# Nanobody recognition of a DUF5655 domain-containing protein

The surface that this nanobody covers is made mostly of loops, with small contributions from strand and helix, and it mixes hydrophobic side chains with acidic ones. It belongs to a DUF5655 domain-containing protein from a Clostridiales bacterium.

Target sequence: MDLAFAELDFFRDGQDKLPIYLALRADFTALAPGCEVRVHKTSISFSAPRPFVYVGFPFRKNYKGWPDRHLVISFNADGPREHPQVVQSTFIRNKLYTIHAVVPYPGELDPELLGMVRFSLHYRNPSGGKT

Starting nanobody: QVQLQESGGGLVQAGGSLRLSCAASGRTDNVVGMGWFRQAPGKEREFVATIYFLGNKTYYTDSVKGRFTISRDNAKNTVYLQMNSLKPDDTAVYYCAARNHFGGRRFGPSEFDYWGQGTQVTVSS

Predicted starting complex, target first:
């Protein structure tokens, strides 16, 4: 598992969350082999070729009172999603929603949640994407 | 490990109410949810209600929706089951259960890692 320096630097003030990220990274790169991992100011995106999931730190305003030891994943759907880890489904436009889910543990994602990320992969990359 | 202690069971007339409590102790920092199951004589243990602590998200079996409410106090180590409009069919041993992993909307007994001893609820006609 070879992390880029930018990925490690992203977690320099959140090292307790790095194990959660490593598990997520493993799941997403297995889901979309050869995807591009790009580090932004407030998130890390996974793209194949268009972004299908983002990983970020909790937003204090939106997640006040949630466990500090978690990451937020964000991805797209054609409608709202219900799942214990989903905290928000935001309407963007016709048949486009952003789904936010909390991941407070290192380890494999719940299969149902991973399936929602898989839906996002194909929804964002309908010409078959890289597989 | 996690120890679960139930209380609040008893005998109640049909149409009445009862409140069950479950206190968790021990290594509870990894517990992500708690719930209630019940088992009537000759039947399999069945899911009743659960609460995931993240967001206090609640889920119920269909036969108790609108009548039972699961909740969690501010101490976060105790959950309650408020049972209203009780029917004789609600008669069972009620078990508190806890889980240390997310399992989506899967609420079978195998999804729960720790169990209480059970408390009897009897609803008379």

Residues are numbered sequentially along each chain, not by an antibody scheme. All structures and changes in binding are computed predictions, not measurements.

At the outset, the binder's CDR2 loop lies against target Trp66, Val102 and the stretch from Glu82 to Val86. Its CDR3 meets target Gln85, Pro104, Tyr105, Asp110 and Glu112. Each design is made from the best one so far, the incumbent, and compared with it.

Design 1. If glycine 104 is mutated to valine, the binder is predicted to bind far less strongly. This CDR3 glycine hydrogen-bonds through its backbone to target Asp110, whereas the mutant cannot be placed reliably on the target. A branched side chain may crowd the site or disfavor the backbone shape that the bond requires.

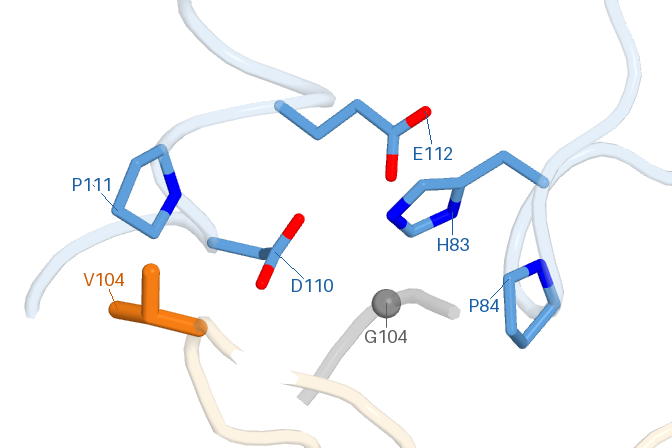
Glycine 104 to valine, laid onto the incumbent's pose, with the old residue gray, the new one orange and target residues, including Asp110 and Glu112, blue. These views use one predicted model apiece and draw its polar contacts as dashes; the description keeps to bonds found in a majority of the models.

Design 2. Our calculations indicate that mutating leucine 54 to valine and glycine 55 to tyrosine strongly disfavors complex formation. In the incumbent's CDR2, Leu54 rests against target Trp66 and Val102, and Gly55 grazes Trp66. No dependable pose emerges for the mutant. The shorter valine may fall short of this hydrophobic patch, but this design alone cannot apportion the loss.

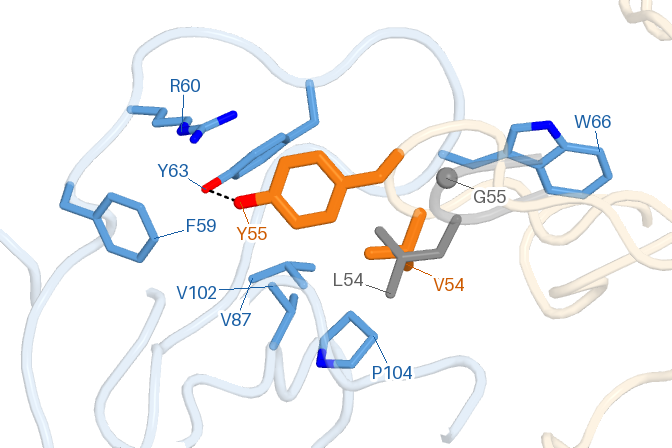
Leucine 54 to valine and glycine 55 to tyrosine, near target Tyr63, Trp66, Val87 and Val102.

Design 3. In this model, changing tyrosine 59 to methionine appears to leave the binder much worse at binding. The CDR2 tyrosine hydrogen-bonds to target Glu82 and lies against Pro84. Methionine offers neither a hydroxyl nor a flat ring, which may be why the mutant's position on the target is uncertain.

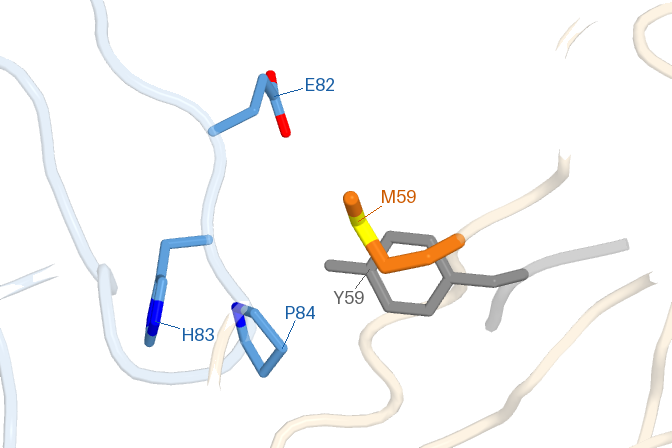
Tyrosine 59 to methionine, beside target Glu82, His83 and Pro84.

Design 4. Following mutation of leucine 54 to threonine and tyrosine 59 to glutamate, the binder is expected to bind far less tightly. No convincing complex is obtained. Threonine brings a small polar group where leucine meets target Trp66 and Val102, and glutamate puts a negative charge where tyrosine bonds to target Glu82. Either could be responsible.

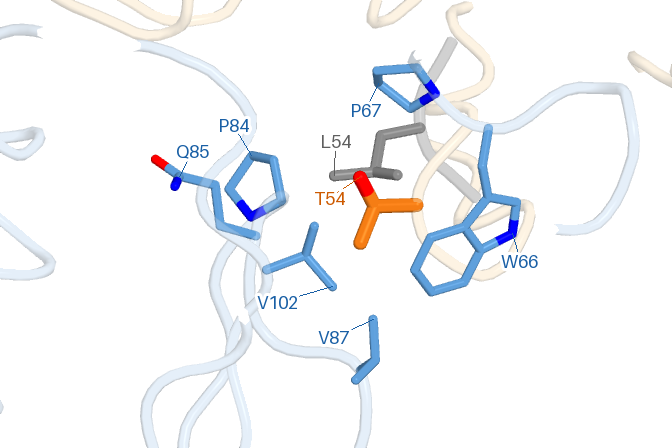
Leucine 54 to threonine, among target Trp66, Gln85, Val87 and Val102.

Design 5. The computed effect of mutating lysine 57 to arginine is a large reduction in target engagement. From CDR2, Lys57 hydrogen-bonds to the backbone of target His83 and Val86 while leaning on Pro84. Arginine keeps the charge yet yields no reliable pose, suggesting that this site suits a compact ammonium group better than a broad guanidinium.

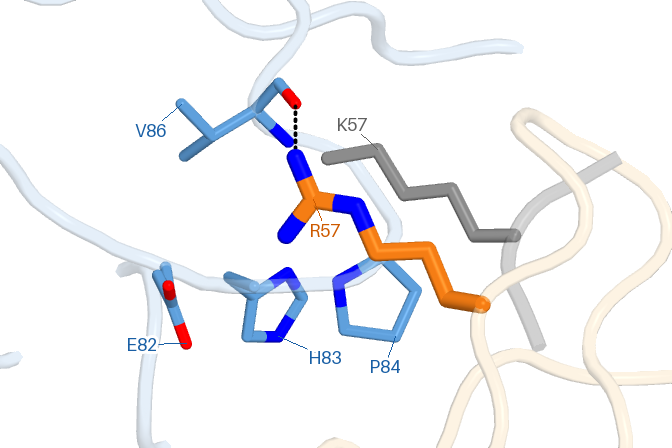
Lysine 57 to arginine, with target Glu82, His83, Pro84 and Val86.

Design 6. If glycine 55 alone is mutated to tyrosine, the binder is predicted to bind less strongly. The glycine only brushes target Trp66, and the tyrosine's contacts cannot be established; CDR2 may need a small or flexible residue here. The loss is milder than in design 2, implying that valine 54 adds a penalty there.

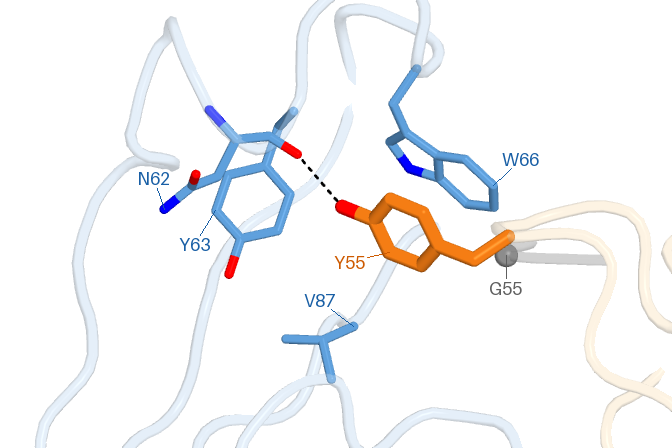
Glycine 55 to tyrosine, near target Asn62, Tyr63, Trp66 and Val87.

Design 7. The calculations indicate that mutating phenylalanine 102 to leucine and arginine 105 to glutamine greatly disfavors association. In CDR3, Phe102 sits against target Gln85, Pro104 and Tyr105, while Arg105 forms a salt bridge with target Glu112. The mutant has no well-defined placement. An aromatic ring and a charge disappear together, so their costs cannot be separated.

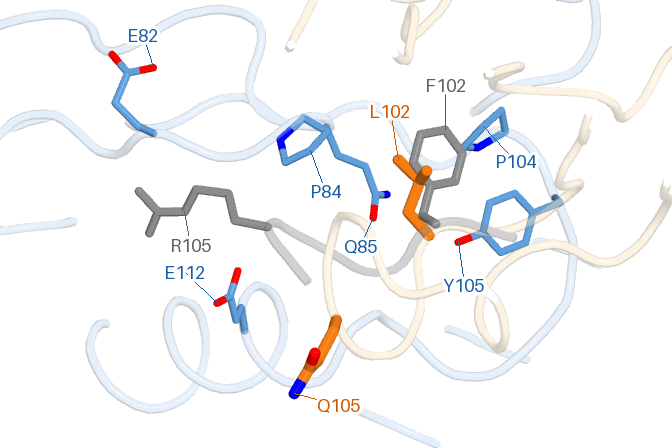
Phenylalanine 102 to leucine and arginine 105 to glutamine, with target Gln85, Pro104, Tyr105 and Glu112.

Design 8. As modelled, changing tyrosine 52 to glutamate leaves the binder much poorer at binding. The CDR2 tyrosine lies against target Pro84, whose nonpolar ring would probably give a carboxylate little compensation for shedding water. The mutant cannot be positioned with confidence, and the starting design remains the incumbent.

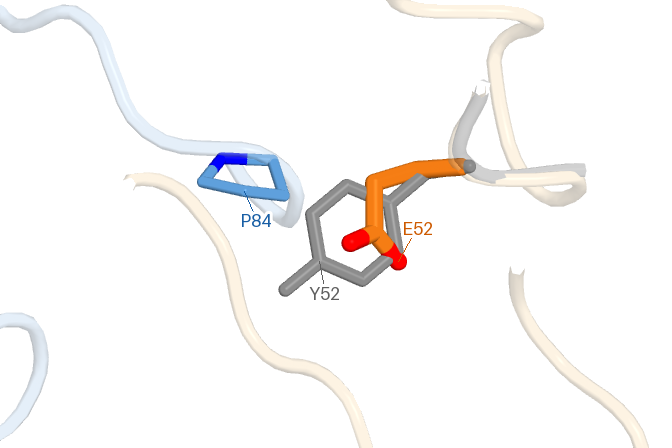
Tyrosine 52 to glutamate, laid onto the incumbent's pose beside target Pro84.

Design 9. After mutation of asparagine 56 to aspartate and arginine 105 to histidine, the binder is expected to bind far more tightly. In CDR2, Asn56 has no consistent partner, but Asp56 lies against target Lys64 and forms a salt bridge with it. In CDR3, His105 exchanges arginine's salt bridge to target Glu112 for hydrogen bonds to both Glu82 and Glu112, packing with Glu82 and a backbone hydrogen bond to Glu112. Elsewhere, binder Val32, Leu54 and His101 gain contact with target Trp66, Tyr63 and Tyr105, respectively. The broader interface plausibly explains the gain, though neither mutation is tested alone. Both are carried forward in the new incumbent.

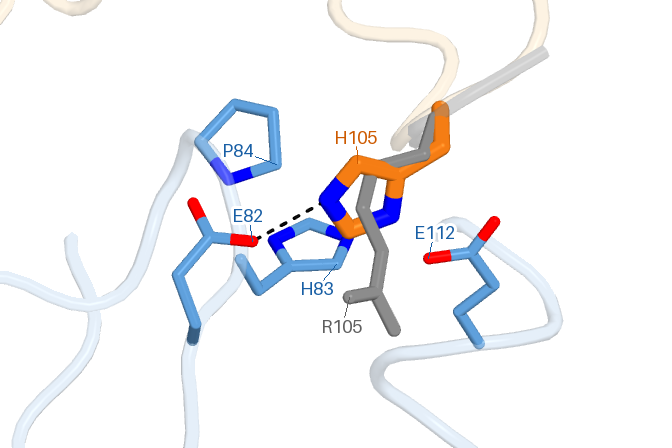
Arginine 105 to histidine, with target Glu82, His83, Pro84 and Glu112.

Design 10. Mutating asparagine 30 to aspartate and valine 31 to tryptophan reduces predicted engagement relative to the incumbent. In CDR1, Asp30 loses the asparagine's glancing contact with target Arg69, despite its complementary charge. Trp31 just reaches target Tyr105, whereas the valine has no steady partner. Such marginal changes do not clearly explain the loss.

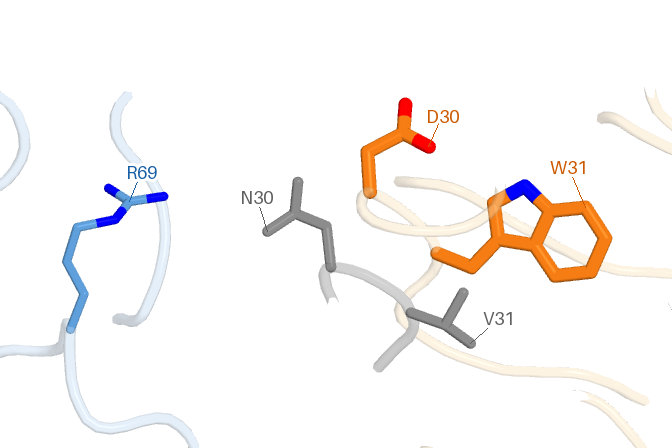
Asparagine 30 to aspartate and valine 31 to tryptophan, with target Arg69.

Design 11. If phenylalanine 53 is mutated to tryptophan, binding is predicted to weaken. This CDR2 ring skims target Lys64 and Trp66 before the mutation, and Lys64 and Gly65 afterwards. The contacts that binder Val32, Leu54 and His101 acquire in design 9 all disappear, so the larger ring may alter how the binder sits.

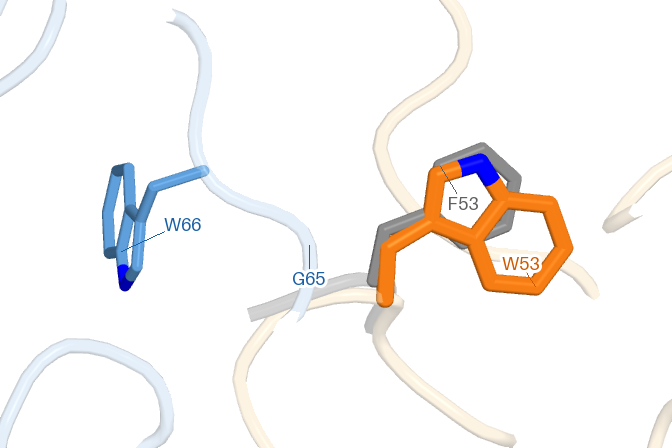
Phenylalanine 53 to tryptophan, near target Gly65 and Trp66.

Design 12. Our calculations indicate that mutating tyrosine 59 to glutamate and phenylalanine 102 to glutamine strongly disfavors the complex. In the incumbent, Tyr59 engages target Glu82 and Pro84, while Phe102 covers target Pro84, Gln85, Pro104 and Tyr105 and hydrogen-bonds to the last through its own backbone. The mutant lacks a trustworthy pose, plausibly because two flexible polar side chains cannot replace this aromatic packing.

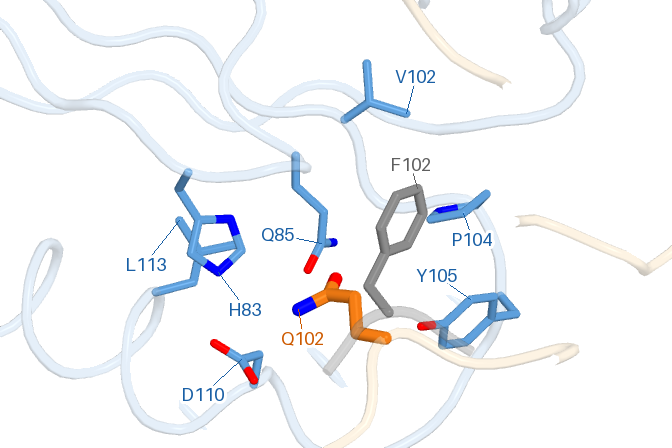
Phenylalanine 102 to glutamine, laid onto the incumbent's pose near target Gln85, Val102, Pro104 and Tyr105.

Design 13. In this model, changing valine 31 to isoleucine and lysine 57 to threonine appears to make binding much worse. Binder Val31 has no stable contact, whereas Lys57 reaches the backbone of target His83 and Val86. Threonine is probably too short to do likewise, although the mutant's pose is unresolved and a cost from isoleucine cannot be excluded.

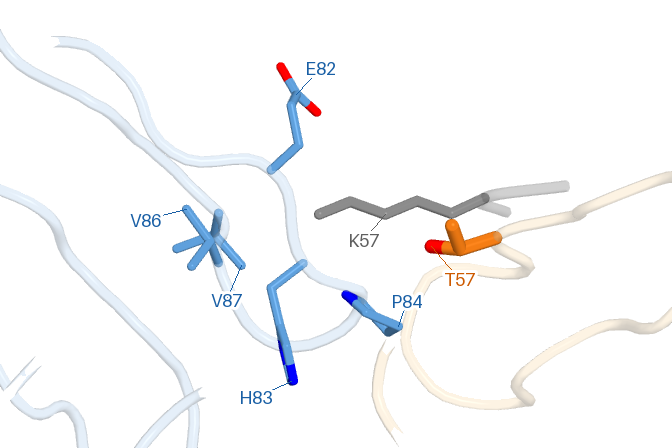
Lysine 57 to threonine, with target His83, Pro84 and Val86.

Design 14. Following mutation of phenylalanine 53 to tyrosine and phenylalanine 102 to histidine, the binder is expected to hold the target far less tightly. Tyr53 stays peripheral, brushing target Lys64 and Gly65 instead of Lys64 and Trp66. His102 still meets target Gln85, Pro104 and Tyr105, but loses Pro84 and the backbone hydrogen bond. The added contacts of binder Val32, Leu54 and His101 also vanish. Because design 11 loses those through position 53 alone, both mutations may contribute.

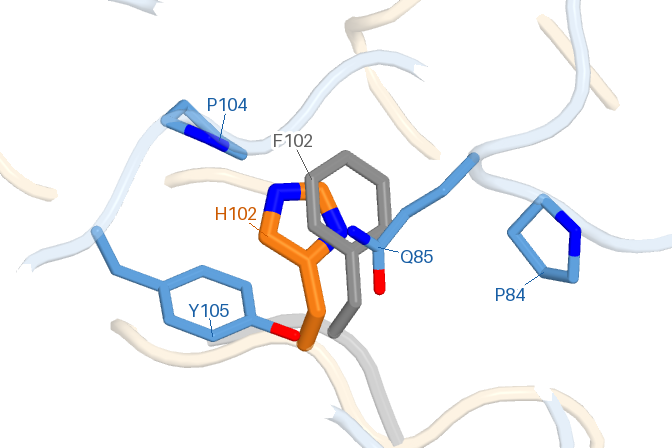
Phenylalanine 102 to histidine, with target Pro84, Gln85, Pro104 and Tyr105.

Design 15. The modelled effect of mutating phenylalanine 53 to isoleucine and tyrosine 59 to phenylalanine is a steep fall in engagement. Phe59 keeps the ring but lacks the hydroxyl that bonds to target Glu82, and Ile53 replaces a ring lightly touching target Lys64 and Trp66. The hydroxyl may matter, but with two mutations and no secure pose this remains an inference.

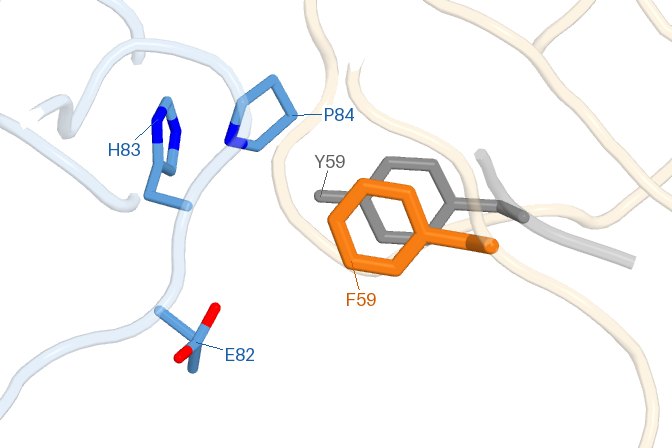
Tyrosine 59 to phenylalanine, beside target Glu82, His83 and Pro84.

Design 16. If tyrosine 52 is mutated to phenylalanine, the binder is predicted to bind more strongly. Both rings rest on target Pro84, which, together with design 8, suggests that this position rewards nonpolar surface and needs no hydroxyl. The salt bridge between binder Arg106 and target Asp110 is lost, so the contacts alone do not explain the gain. This design becomes the incumbent.

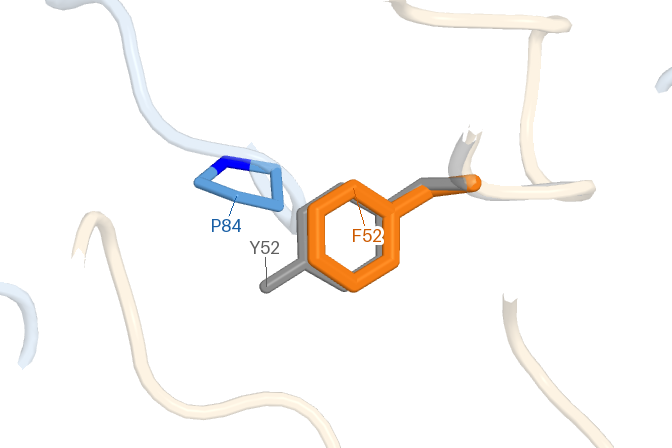
Tyrosine 52 to phenylalanine, beside target Pro84.

Design 17. The calculations indicate that mutating tyrosine 59 to isoleucine and glycine 103 to threonine greatly disfavors complex formation. Isoleucine cannot reproduce the hydrogen bond to target Glu82 and may fit Pro84 poorly. Threonine may constrain CDR3 where the glycine grazes target Asp110. The mutant has no reliable placement that could distinguish these explanations.

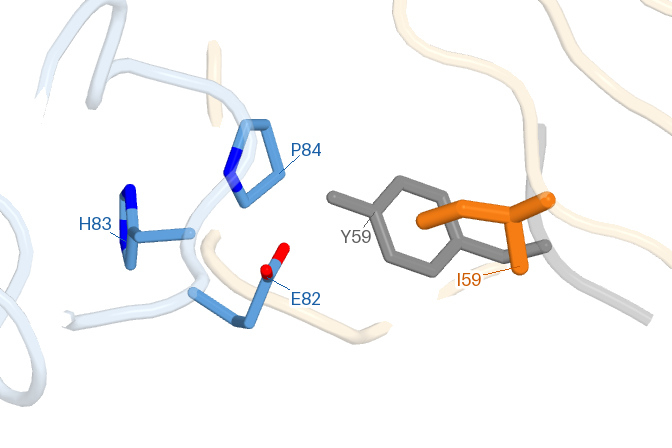
Tyrosine 59 to isoleucine, beside target Glu82, His83 and Pro84.

Design 18. In this model, changing valine 31 to threonine and asparagine 100 to lysine appears to leave the binder better at binding. Position 31 in CDR1 still has no persistent partner, position 100 in CDR3 still only brushes target Tyr105, and a contact between the incumbent's Phe102 and target Trp66 is lost. The contacts thus leave the improvement unexplained. Both mutations are retained.

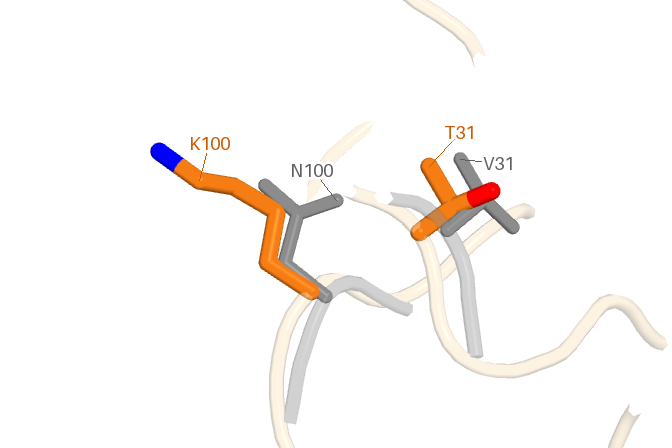
Valine 31 to threonine and asparagine 100 to lysine, with no target residue close enough to be drawn.

Design 18 is the best overall, with a confidently modelled interface and far stronger predicted binding than the starting nanobody. It carries valine 31 to threonine, tyrosine 52 to phenylalanine, asparagine 56 to aspartate, asparagine 100 to lysine and arginine 105 to histidine.

Final sequence: QVQLQESGGGLVQAGGSLRLSCAASGRTDNTVGMGWFRQAPGKEREFVATIFFLGDKTYYTDSVKGRFTISRDNAKNTVYLQMNSLKPDDTAVYYCAARKHFGGHRFGPSEFDYWGQGTQVTVSS

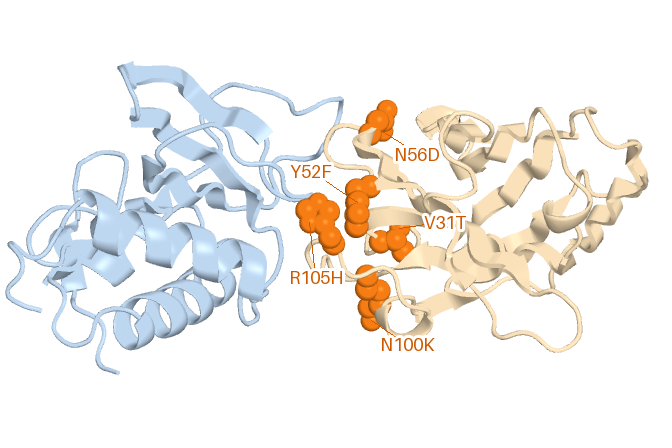
The whole final complex, with the target pale blue, the binder pale orange and side chains that differ from the start as orange spheres.

The predictions favor a binder that surrounds the target loop containing Pro84. This calls for a nonpolar ring at binder position 52, a lysine at 57 to reach the loop's backbone, and a tyrosine at 59 to combine packing with a hydrogen bond to target Glu82. Alongside, binder Leu54 covers target Trp66, Val87 and Val102, and binder Phe102 spans target Pro84, Gln85, Pro104 and Tyr105. Sizeable hydrophobic side chains appear to suit both positions, although the evidence comes from paired mutations.

Around this core, the predictions favor the combination of an aspartate at binder position 56, facing target Lys64, and a histidine at 105, bridging target Glu82 and Glu112. Binder Thr31 and Lys100 are also favored as a pair, without an evident structural reason. The predictions argue against bulk at binder glycines 55 and 104, tryptophan at 53, glutamate in place of the rings at 52 or 59, and even the conservative exchange of lysine 57 for arginine.